# Editing a nanobody against RluA

Let us begin with a tryptophan. It sits on a loop of our target, the dual-specificity RNA pseudouridine synthase RluA, and side chains from across a nanobody gather around it. Every structure and outcome here is computed, with no experiment to confirm it.

Target sequence: MNNPSPPKFVYRPPMEPYLEVLHVDQDILVVNKPSGLLSVPGKAAEHADCVEQRAQEQFPDARIVHRLDLDTSGVFVLAMNREAHRHLGLQFERRKTSKTYVARVSGVPVTEKGRVTLPLRCDWPNRPKQMVCFEHGKAAHTDWQVMEHDLKTAKLRLIPITGRSHQLRVHLLAIGHPILGDRFYAQGDALTASDRLLLHAQTLTLHHPSNGERVTFTVPCPF

Starting nanobody, numbered sequentially rather than by an antibody scheme: QVQLVESGGGLVQAGGSLRLSCAASGSIDSIYPMGWYRQAPGKQRDFLAVIDNDGDTEYADSVKGRFTISRDNAKNTAYLQMNSLKVEDTAVYYCAAILRFNPDDLYWGQGTQVTVSS

Modelled complex:
């Protein structure tokens, strides 16, 4: 007897603001991605609405160089021309960008900061979920620090050194502190504590494609 | 968009071998990872093997040791070498791919039939 399939995902991305532009020049476009909006088009026709599409409606040459998870909010950069696309793509590939995230998690870590270096891979039978796997996982590294906490939850600053799929979500789960509202990895009170994933890409530092200047873009955490 | 075209299926006797190919086409940056699934009549589509961009592989237990996945990144092509085939390997074999920036969706080819006779 097979377990029943979960209900199909209902995609209802926020419509206001439609596209929150933080910065635009000849080489880069920086936006604030809302939670619940895809970075790129999904497979289904009803999943066409995404950051890339919304950006291209106003900026036809905008192209994706990285992604955030569907439910993650925050700083998101697009390339505005082919040479910028190549330049930024190499920066993400070679880990020349610096990023900070903010999450609110279930429970309060017993230390003020820590490091998670657990290797990650896709859980192929249960994709798109990811998992810790010492035998076949790829190296992954997240530094974290408590910013504040209450009796039952903590707000953490997160610095991903690597960029594996769902890395922050799986690493925080692995240390016993799932992110609130995480539809894949949280359960019980942690899942129901929020109607969105409480994960936000707060800062992104990169080298500007035209002049090599190190620039930082910030979106304050909305939770 | 992305298209996946499988080839190399056919009829083979038990104990024999086949090599399947999956050519990916599209102008997008990368198709990573690539994998193979199969579906026998009346059954669900089962995972067989996957290979990522770095060449790391994983196999379903049912085919481990008999099947080998490989890829040629320059050609955007994945291969499945199937040895020691059994009648129960009879199925439609599907190539699958994940786009670099859209890891939540799985793209499929149209499938190629493999029939193993006793």
């Amino acid at each position: 007897m097979n377990n029943p399939s979960p209900p199909k995902f209902v995609y209802r991305p926020p419509m206001e603001p439609y596209l929150e532009v933080l910065h635009v020049d000849q080489d880069i476009l920086v936006v604030n991605k809302p939670s619940g909006l895809l970075s790129v088009p999904g497979k289904a026709a009803e999943h066409a609405d995404c950051v890339e599409q919304r950006a291209q409606e106003q900026f036809p040459d905008a192209r994706i160089v990285h992604r955030l998870d569907l439910d993650t909010s925050g700083v998101f950069v697009l390339a505005m021309n082919r040479e910028a696309h190549r330049h930024l793509g190499l920066q993400f590939e070679r880990r020349k960008t610096s990023k900070t995230y903010v999450a609110r998690v279930s429970g309060v870590p017993v230390t003020e900061k820590g490091r998670v270096t657990l290797p990650l891979r896709c859980d192929w039978p249960n994709r798109p979920k990811q998992m810790v796997c010492f035998e076949h996982g790829k190296a992954a590294h997240t530094d974290w620090q408590v910013m504040e906490h209450d009796l039952k939850t903590a707000k953490l600053r997160l610095i991903p050194i690597t960029g594996r799929s769902h890395q922050l979500r799986v690493h925080l789960l692995a240390i016993g502190h799932p992110i609130l509202g995480d539809r894949f990895y949280a359960q019980g009170d942690a899942l129901t504590a929020s109607d969105r994933l409480l994960l936000h890409a707060q800062t992104l530092t990169l080298h500007h494609p035209s002049n090599g200047e190190r620039v930082t873009f910030t979106v304050p955490c909305p939770f | 968009q992305v298209q996946l075209v499988e080839s190399g299926g056919g009829l083979v006797q038990a104990g024999g071998s086949l090599r399947l190919s999956c050519a990916a086409s599209g102008s997008i940056d990368s198709i990573y990872p690539m994998g193979w699934y199969r579906q026998a009549p009346g059954k669900q589509r089962d995972f067989l093997a996957v290979i990522d961009n770095d060449g790391d592989t994983e196999y379903a237990d049912s085919v481990k040791g008999r099947f080998t996945i490989s890829r040629d990144n320059a050609k955007n092509t994945a291969y499945l070498q199937m040895n020691s085939l059994k009648v129960e390997d009879t199925a439609v074999y599907y190539c699958a791919a994940i786009l670099r920036f859209n890891p939540d969706d799985l793209y499929w080819g149209q499938g190629t039939q493999v029939t193993v006779s006793s």

That tryptophan is the target's W124, surrounded by the binder's P33, F47, V50 and I98. Acidic residues in the binder's CDR2 pair with target K138 and R121, while CDR3 reaches target V40 to K43, I64 to R67, R127 and P128. We compare each variant with the parent sequence, the best design so far.

## D105→H

In CDR3, D105 lies against the target's G42 and K43 and hydrogen-bonds to the K43 backbone. With histidine here, the variant is predicted to bind worse, and we set it aside. Its pose is uncertain, so we can only suspect that a small acid suits the lysine's surroundings better than a ring.

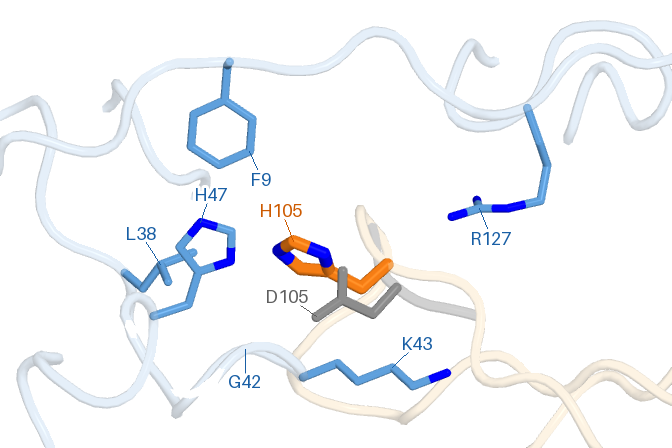
D105→H near target G42, K43 and R127, with the old side chain gray, the new one orange and target residues blue. Here and below, any dashes link polar atoms that lie close in one sampled model; the text goes by what most predictions agree on, which may be fewer bonds.

## D52→E + D105→A

CDR2's D52, salt-bridged to target K138, grows longer, while D105, beside target G42 and K43, shrinks to alanine. Predicted affinity falls sharply, and the parent sequence stands. No reliable pose emerges; a misplaced charge, a lost hydrogen bond or both could be responsible.

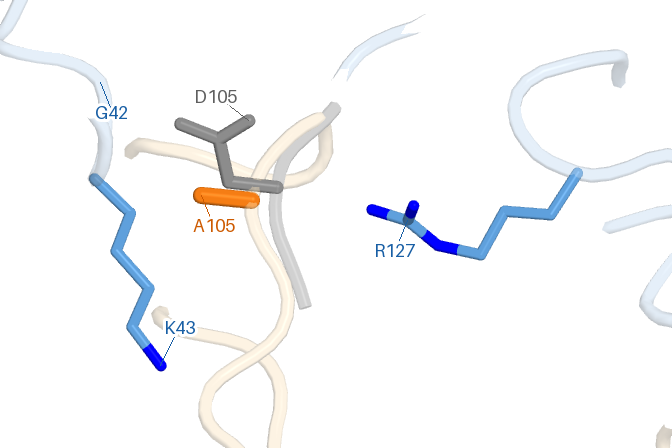
D105→A beside target G42, K43 and R127.

## P103→L

This CDR3 proline rests on target R67, and its backbone hydrogen-bonds to target R127. Leucine leaves predicted affinity about level, so proline stays. Both contacts survive, suggesting some tolerance here. Elsewhere, binder R100 gains a salt bridge to target E93, and binder D104 leaves target P128.

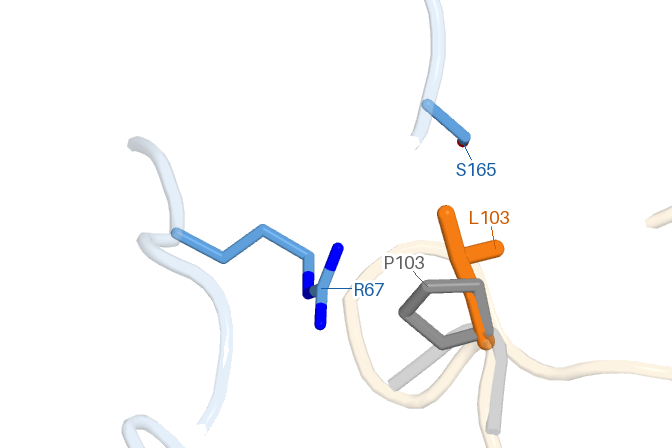
P103→L with target R67 and S165.

## V50→I

Now we enlarge V50, a CDR2 residue touching target W124. The calculation has no real preference, and we keep valine. Isoleucine meets the same tryptophan, and the binder's framework W108 picks up target P4, apparently to little effect.

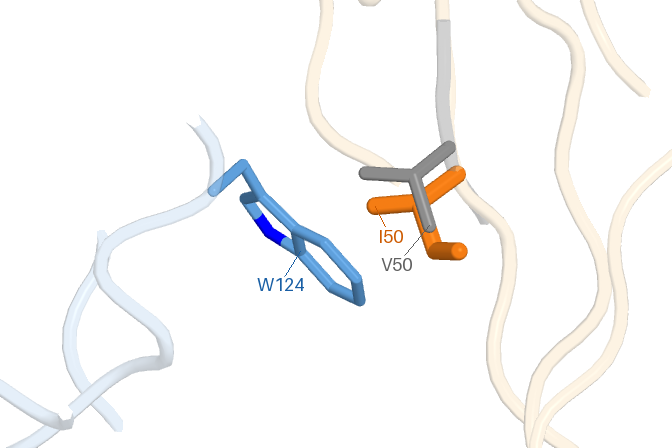
V50→I against target W124.

## D54→Q + P103→W

D54 in CDR2 forms a salt bridge with target K138, and P103 contacts target R67 and R127. This pair of edits is disfavored by the calculation and dropped. The binder cannot be placed reliably, leaving both lost charge and added bulk as possible causes.

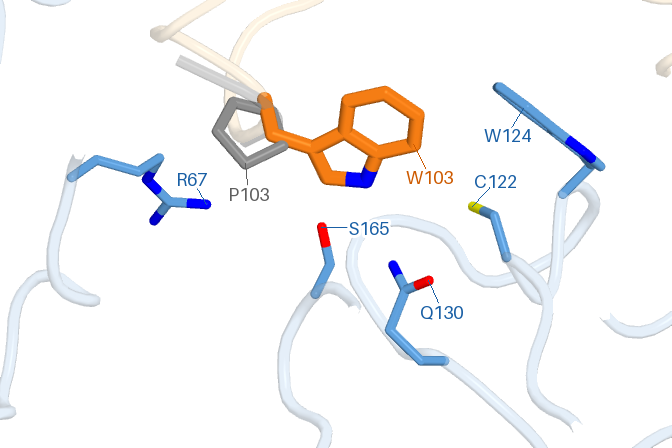
P103→W among target R67, W124 and Q130.

## D104→W

D104, in CDR3, leans on the target's P128. With tryptophan in its place, predicted affinity rises, and the variant becomes the parent sequence.

The new ring reaches target F9, L70 and F184, while the backbone hydrogen-bonds to target R127. Binder F101 also gains contact with target R67. The likely explanation is that the broad indole covers a hydrophobic patch that a short, charged aspartate cannot use.

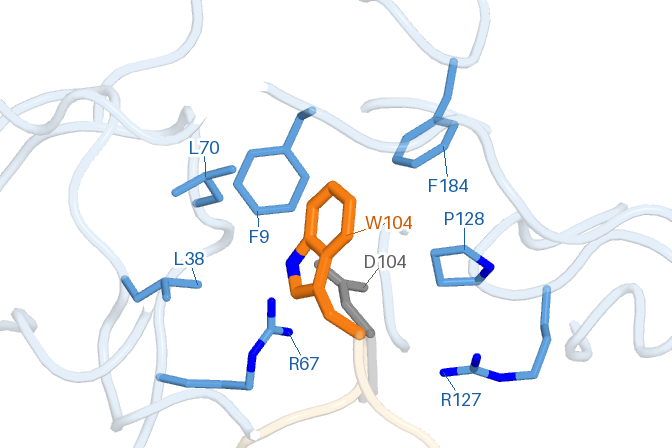
D104→W with target F9, L70, R127, P128 and F184.

## F101→E

F101 in CDR3 nestles among the target's V40, I64, V65, H66 and R67. The glutamate variant is predicted to bind far worse and is discarded. There is no trustworthy pose to inspect, but a carboxylate is probably a poor substitute for a ring among largely nonpolar neighbors.

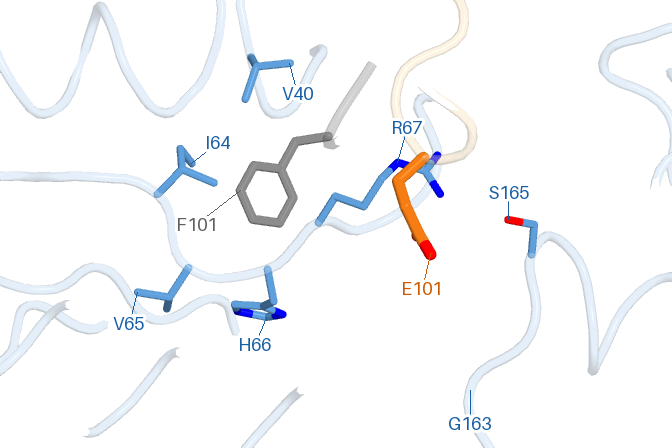
F101→E laid onto the parent's pose, with target V40, I64, V65, H66 and R67.

## N102→Q + W104→Y + Y107→S

All these edits fall in CDR3. N102 touches target V40 and hydrogen-bonds to the backbone of target P41, W104 covers the hydrophobic patch, and Y107 lies along target K43. Predicted affinity falls, so we retain the parent sequence.

Q102 keeps the hydrogen bond but loses V40, and S107 only grazes K43. Y104 contacts target L38, L70, P128 and F184, keeping the backbone bond to R127 but missing F9. Reduced packing may explain the loss, though we cannot assign it to one edit.

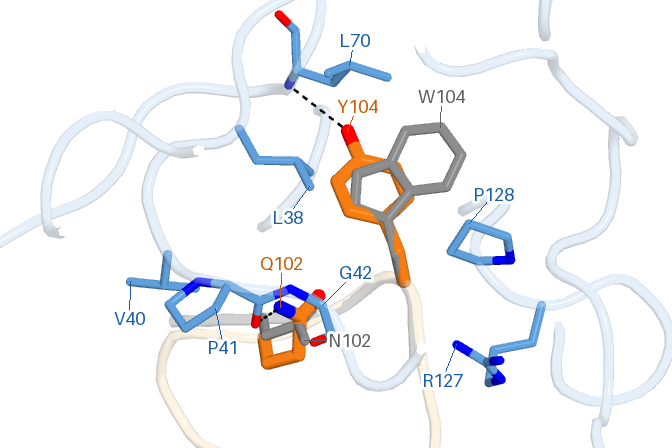
W104→Y and N102→Q with target L38, V40, P41, L70 and P128.

## E58→Y

Back in CDR2, E58 lies against target R121 and forms a salt bridge with it. Tyrosine is favored by the calculation, and we carry it forward.

Y58 hydrogen-bonds to R121 and packs against target R121, W124 and H136. Its ring plausibly adds buried surface while preserving a polar link. That seems to outweigh binder D56 losing its packing against target K138, and binder N102 its bond to target P41.

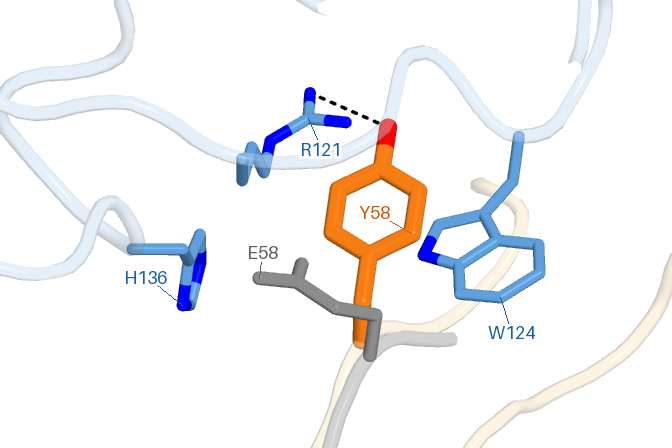
E58→Y with target R121, W124 and H136.

## I28→T + D29→E + W104→D

I28 and D29 in CDR1 make no lasting target contact, whereas W104 now touches target P6, F9, L70 and F184. The variant is predicted to bind worse and goes no further.

D104 retains the backbone bond to target R127 but trades the patch for target P128. Although binder N102 regains target V40 and P41, losing the indole is the likeliest cause, given the earlier single edit at 104. The CDR1 edits may also contribute.

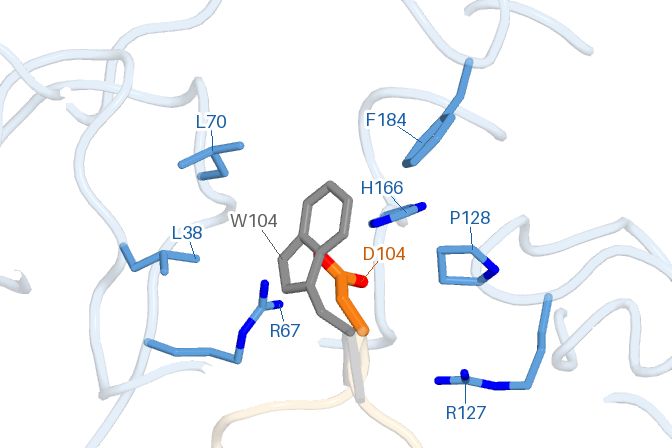
W104→D with target L70, R127, P128 and F184.

## R100→W + W104→F

CDR3's R100 only brushes target R67 and E93, while W104 occupies the hydrophobic patch. The calculation disfavors the combination, leaving the parent sequence unchanged.

The pose shifts. W100 makes little contact, F104 meets target F9, Y11, L38, H47 and L70, and binder F101 loses target I64, V65 and H66. Either edit might cause the shift, and unseating F101 is a plausible cost.

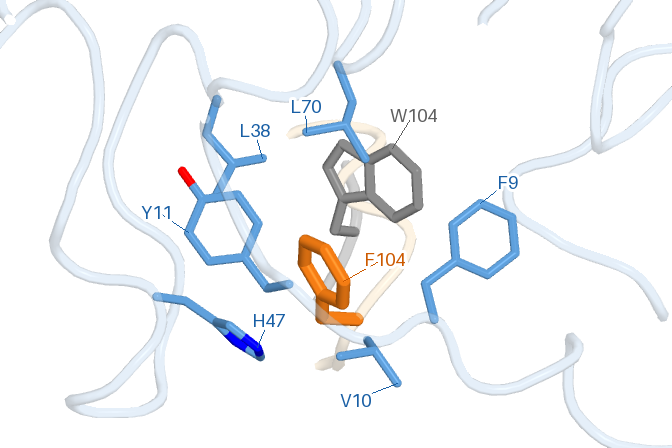
W104→F with the old binder laid onto the new pose, near target F9, Y11, L38, H47 and L70.

## P33→A + L106→Y

P33 in CDR1 touches target W124. L106 in CDR3 contacts target P4 and R127, with a backbone hydrogen bond to target K43. This variant is predicted to bind better, and both edits enter the parent sequence.

A33 barely reaches W124, and Y106 keeps leucine's partners, so the local contacts do not explain the gain. Perhaps CDR3 settles differently: the backbones of F101 and N102 gain bonds to target R67 and R127, respectively, although P103 loses packing with target R67, and W104 with target F184.

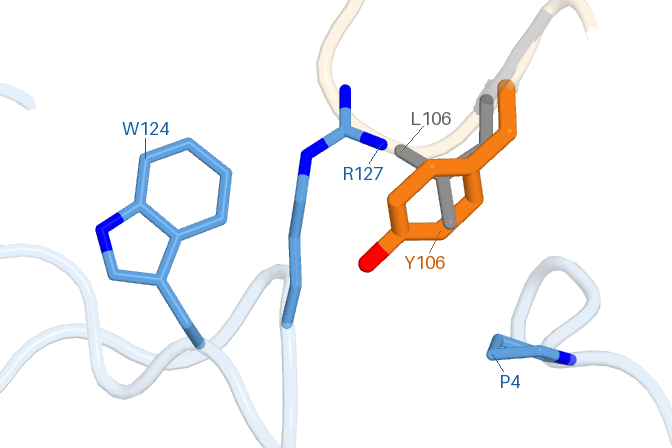
L106→Y with target P4, W124 and R127.

## D52→G

Here we remove the CDR2 side chain at 52, which pairs with target K138. Predicted affinity falls steeply, so aspartate stays. No dependable pose results. The lost salt bridge may matter, as may glycine's flexibility; the earlier variant containing glutamate is also consistent with a preference for aspartate.

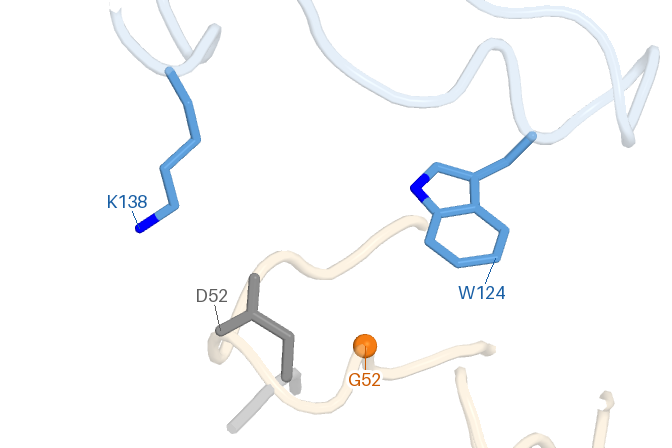
D52→G near target W124 and K138.

## Y32→D + I98→T + P103→A

CDR1's Y32 has no steady partner on the target. In CDR3, I98 contacts target W124 and R127, and P103 now only skims target R67, R127 and P128. Together the edits are favored by the calculation, and all are kept.

D32 still lacks a steady contact, T98 retains isoleucine's partners, and the A103 backbone hydrogen-bonds to R127. Binder A33 settles against W124, while W104 regains target F184 and loses target L38. Smaller side chains may let CDR3 sit more comfortably, but no edit is tested alone.

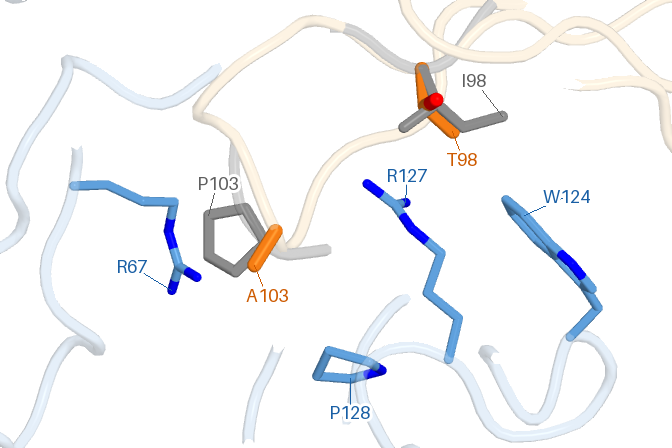
I98→T and P103→A with target R67, W124, R127 and P128.

## D54→W + T98→D + F101→L

D54 pairs with target K138, T98 touches target W124 and R127, and F101 sits against target V40 and I64 through R67. The variant is predicted to bind far worse, and we keep none of it.

W54 scarcely meets K138, and L101 retains only I64 and H66. D98 gains a salt bridge to R127, but binder W104 loses target P6 and P128. The combined losses probably overwhelm any benefit from the new charge pair.

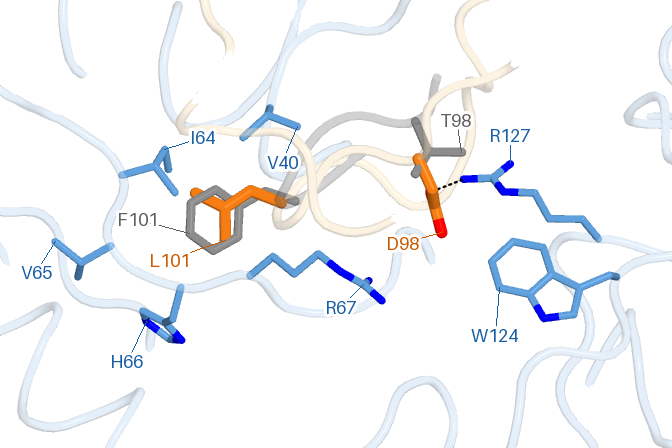
F101→L and T98→D with target V40, I64, H66, W124 and R127.

## F101→V

This time F101 changes alone, from its seat against target V40 and I64 through R67. Valine is strongly disfavored by the calculation, and phenylalanine remains.

V101 makes only glancing contact with V40 and R67, and the binder's framework Y37 and R45 lose target P4 and N3, respectively. Alongside the glutamate and leucine variants, this suggests that the pocket needs a ring's size and shape as well as hydrophobicity.

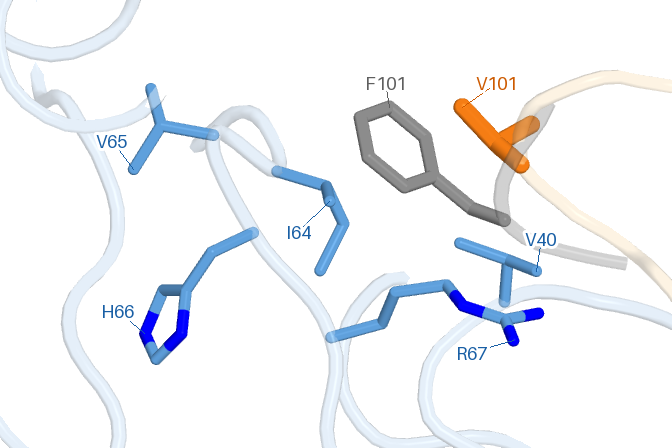
F101→V with target V40, I64, V65, H66 and R67.

## Y32→D + P33→A + E58→Y + I98→T + P103→A + D104→W + L106→Y

These accumulated edits give our best design, which has a confidently modelled interface and is predicted to bind far better than the start.

Final sequence: QVQLVESGGGLVQAGGSLRLSCAASGSIDSIDAMGWYRQAPGKQRDFLAVIDNDGDTYYADSVKGRFTISRDNAKNTAYLQMNSLKVEDTAVYYCAATLRFNAWDYYWGQGTQVTVSS

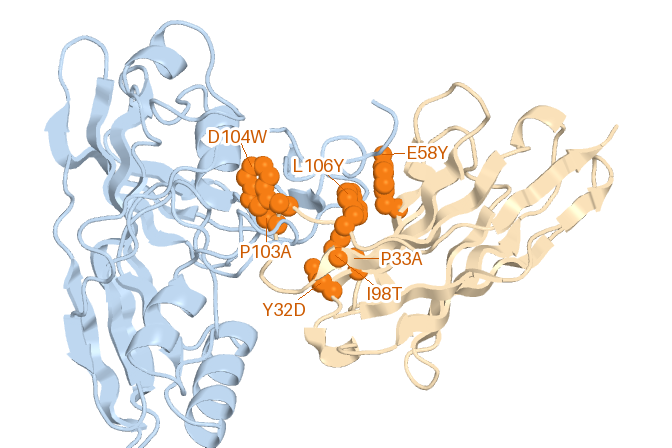
The whole final complex, with the target pale blue, the binder pale orange and side chains that differ from the start as orange spheres.

So what does this target want? The predictions favor aromatic side chains at distinct sites: phenylalanine at binder position 101 against target V40 and I64 through R67, tryptophan at 104 over target F9, L70 and F184, and tyrosine at 58 beside target R121, W124 and H136. Single edits support each choice.

Around these, the predictions favor keeping aspartate at binder position 52, facing target K138, and at 105, beside target K43. Binder D54 and D56 also pair with K138, though neither is tested alone. Target W124 stays enclosed by binder A33, F47, V50, Y58 and T98, while the CDR3 backbone hydrogen-bonds to target R127 and K43. The binder's D32, A33, T98, A103 and Y106 have support only in combination.

The calculations argue against shrinking or charging binder position 101, and they disfavor every variant that replaces W104, D52, D54 or D105. Modest extra bulk at 50 or 103 brings no predicted gain. They favor added bulk where it reaches new target surface while leaving F101 seated and the acids paired with K138.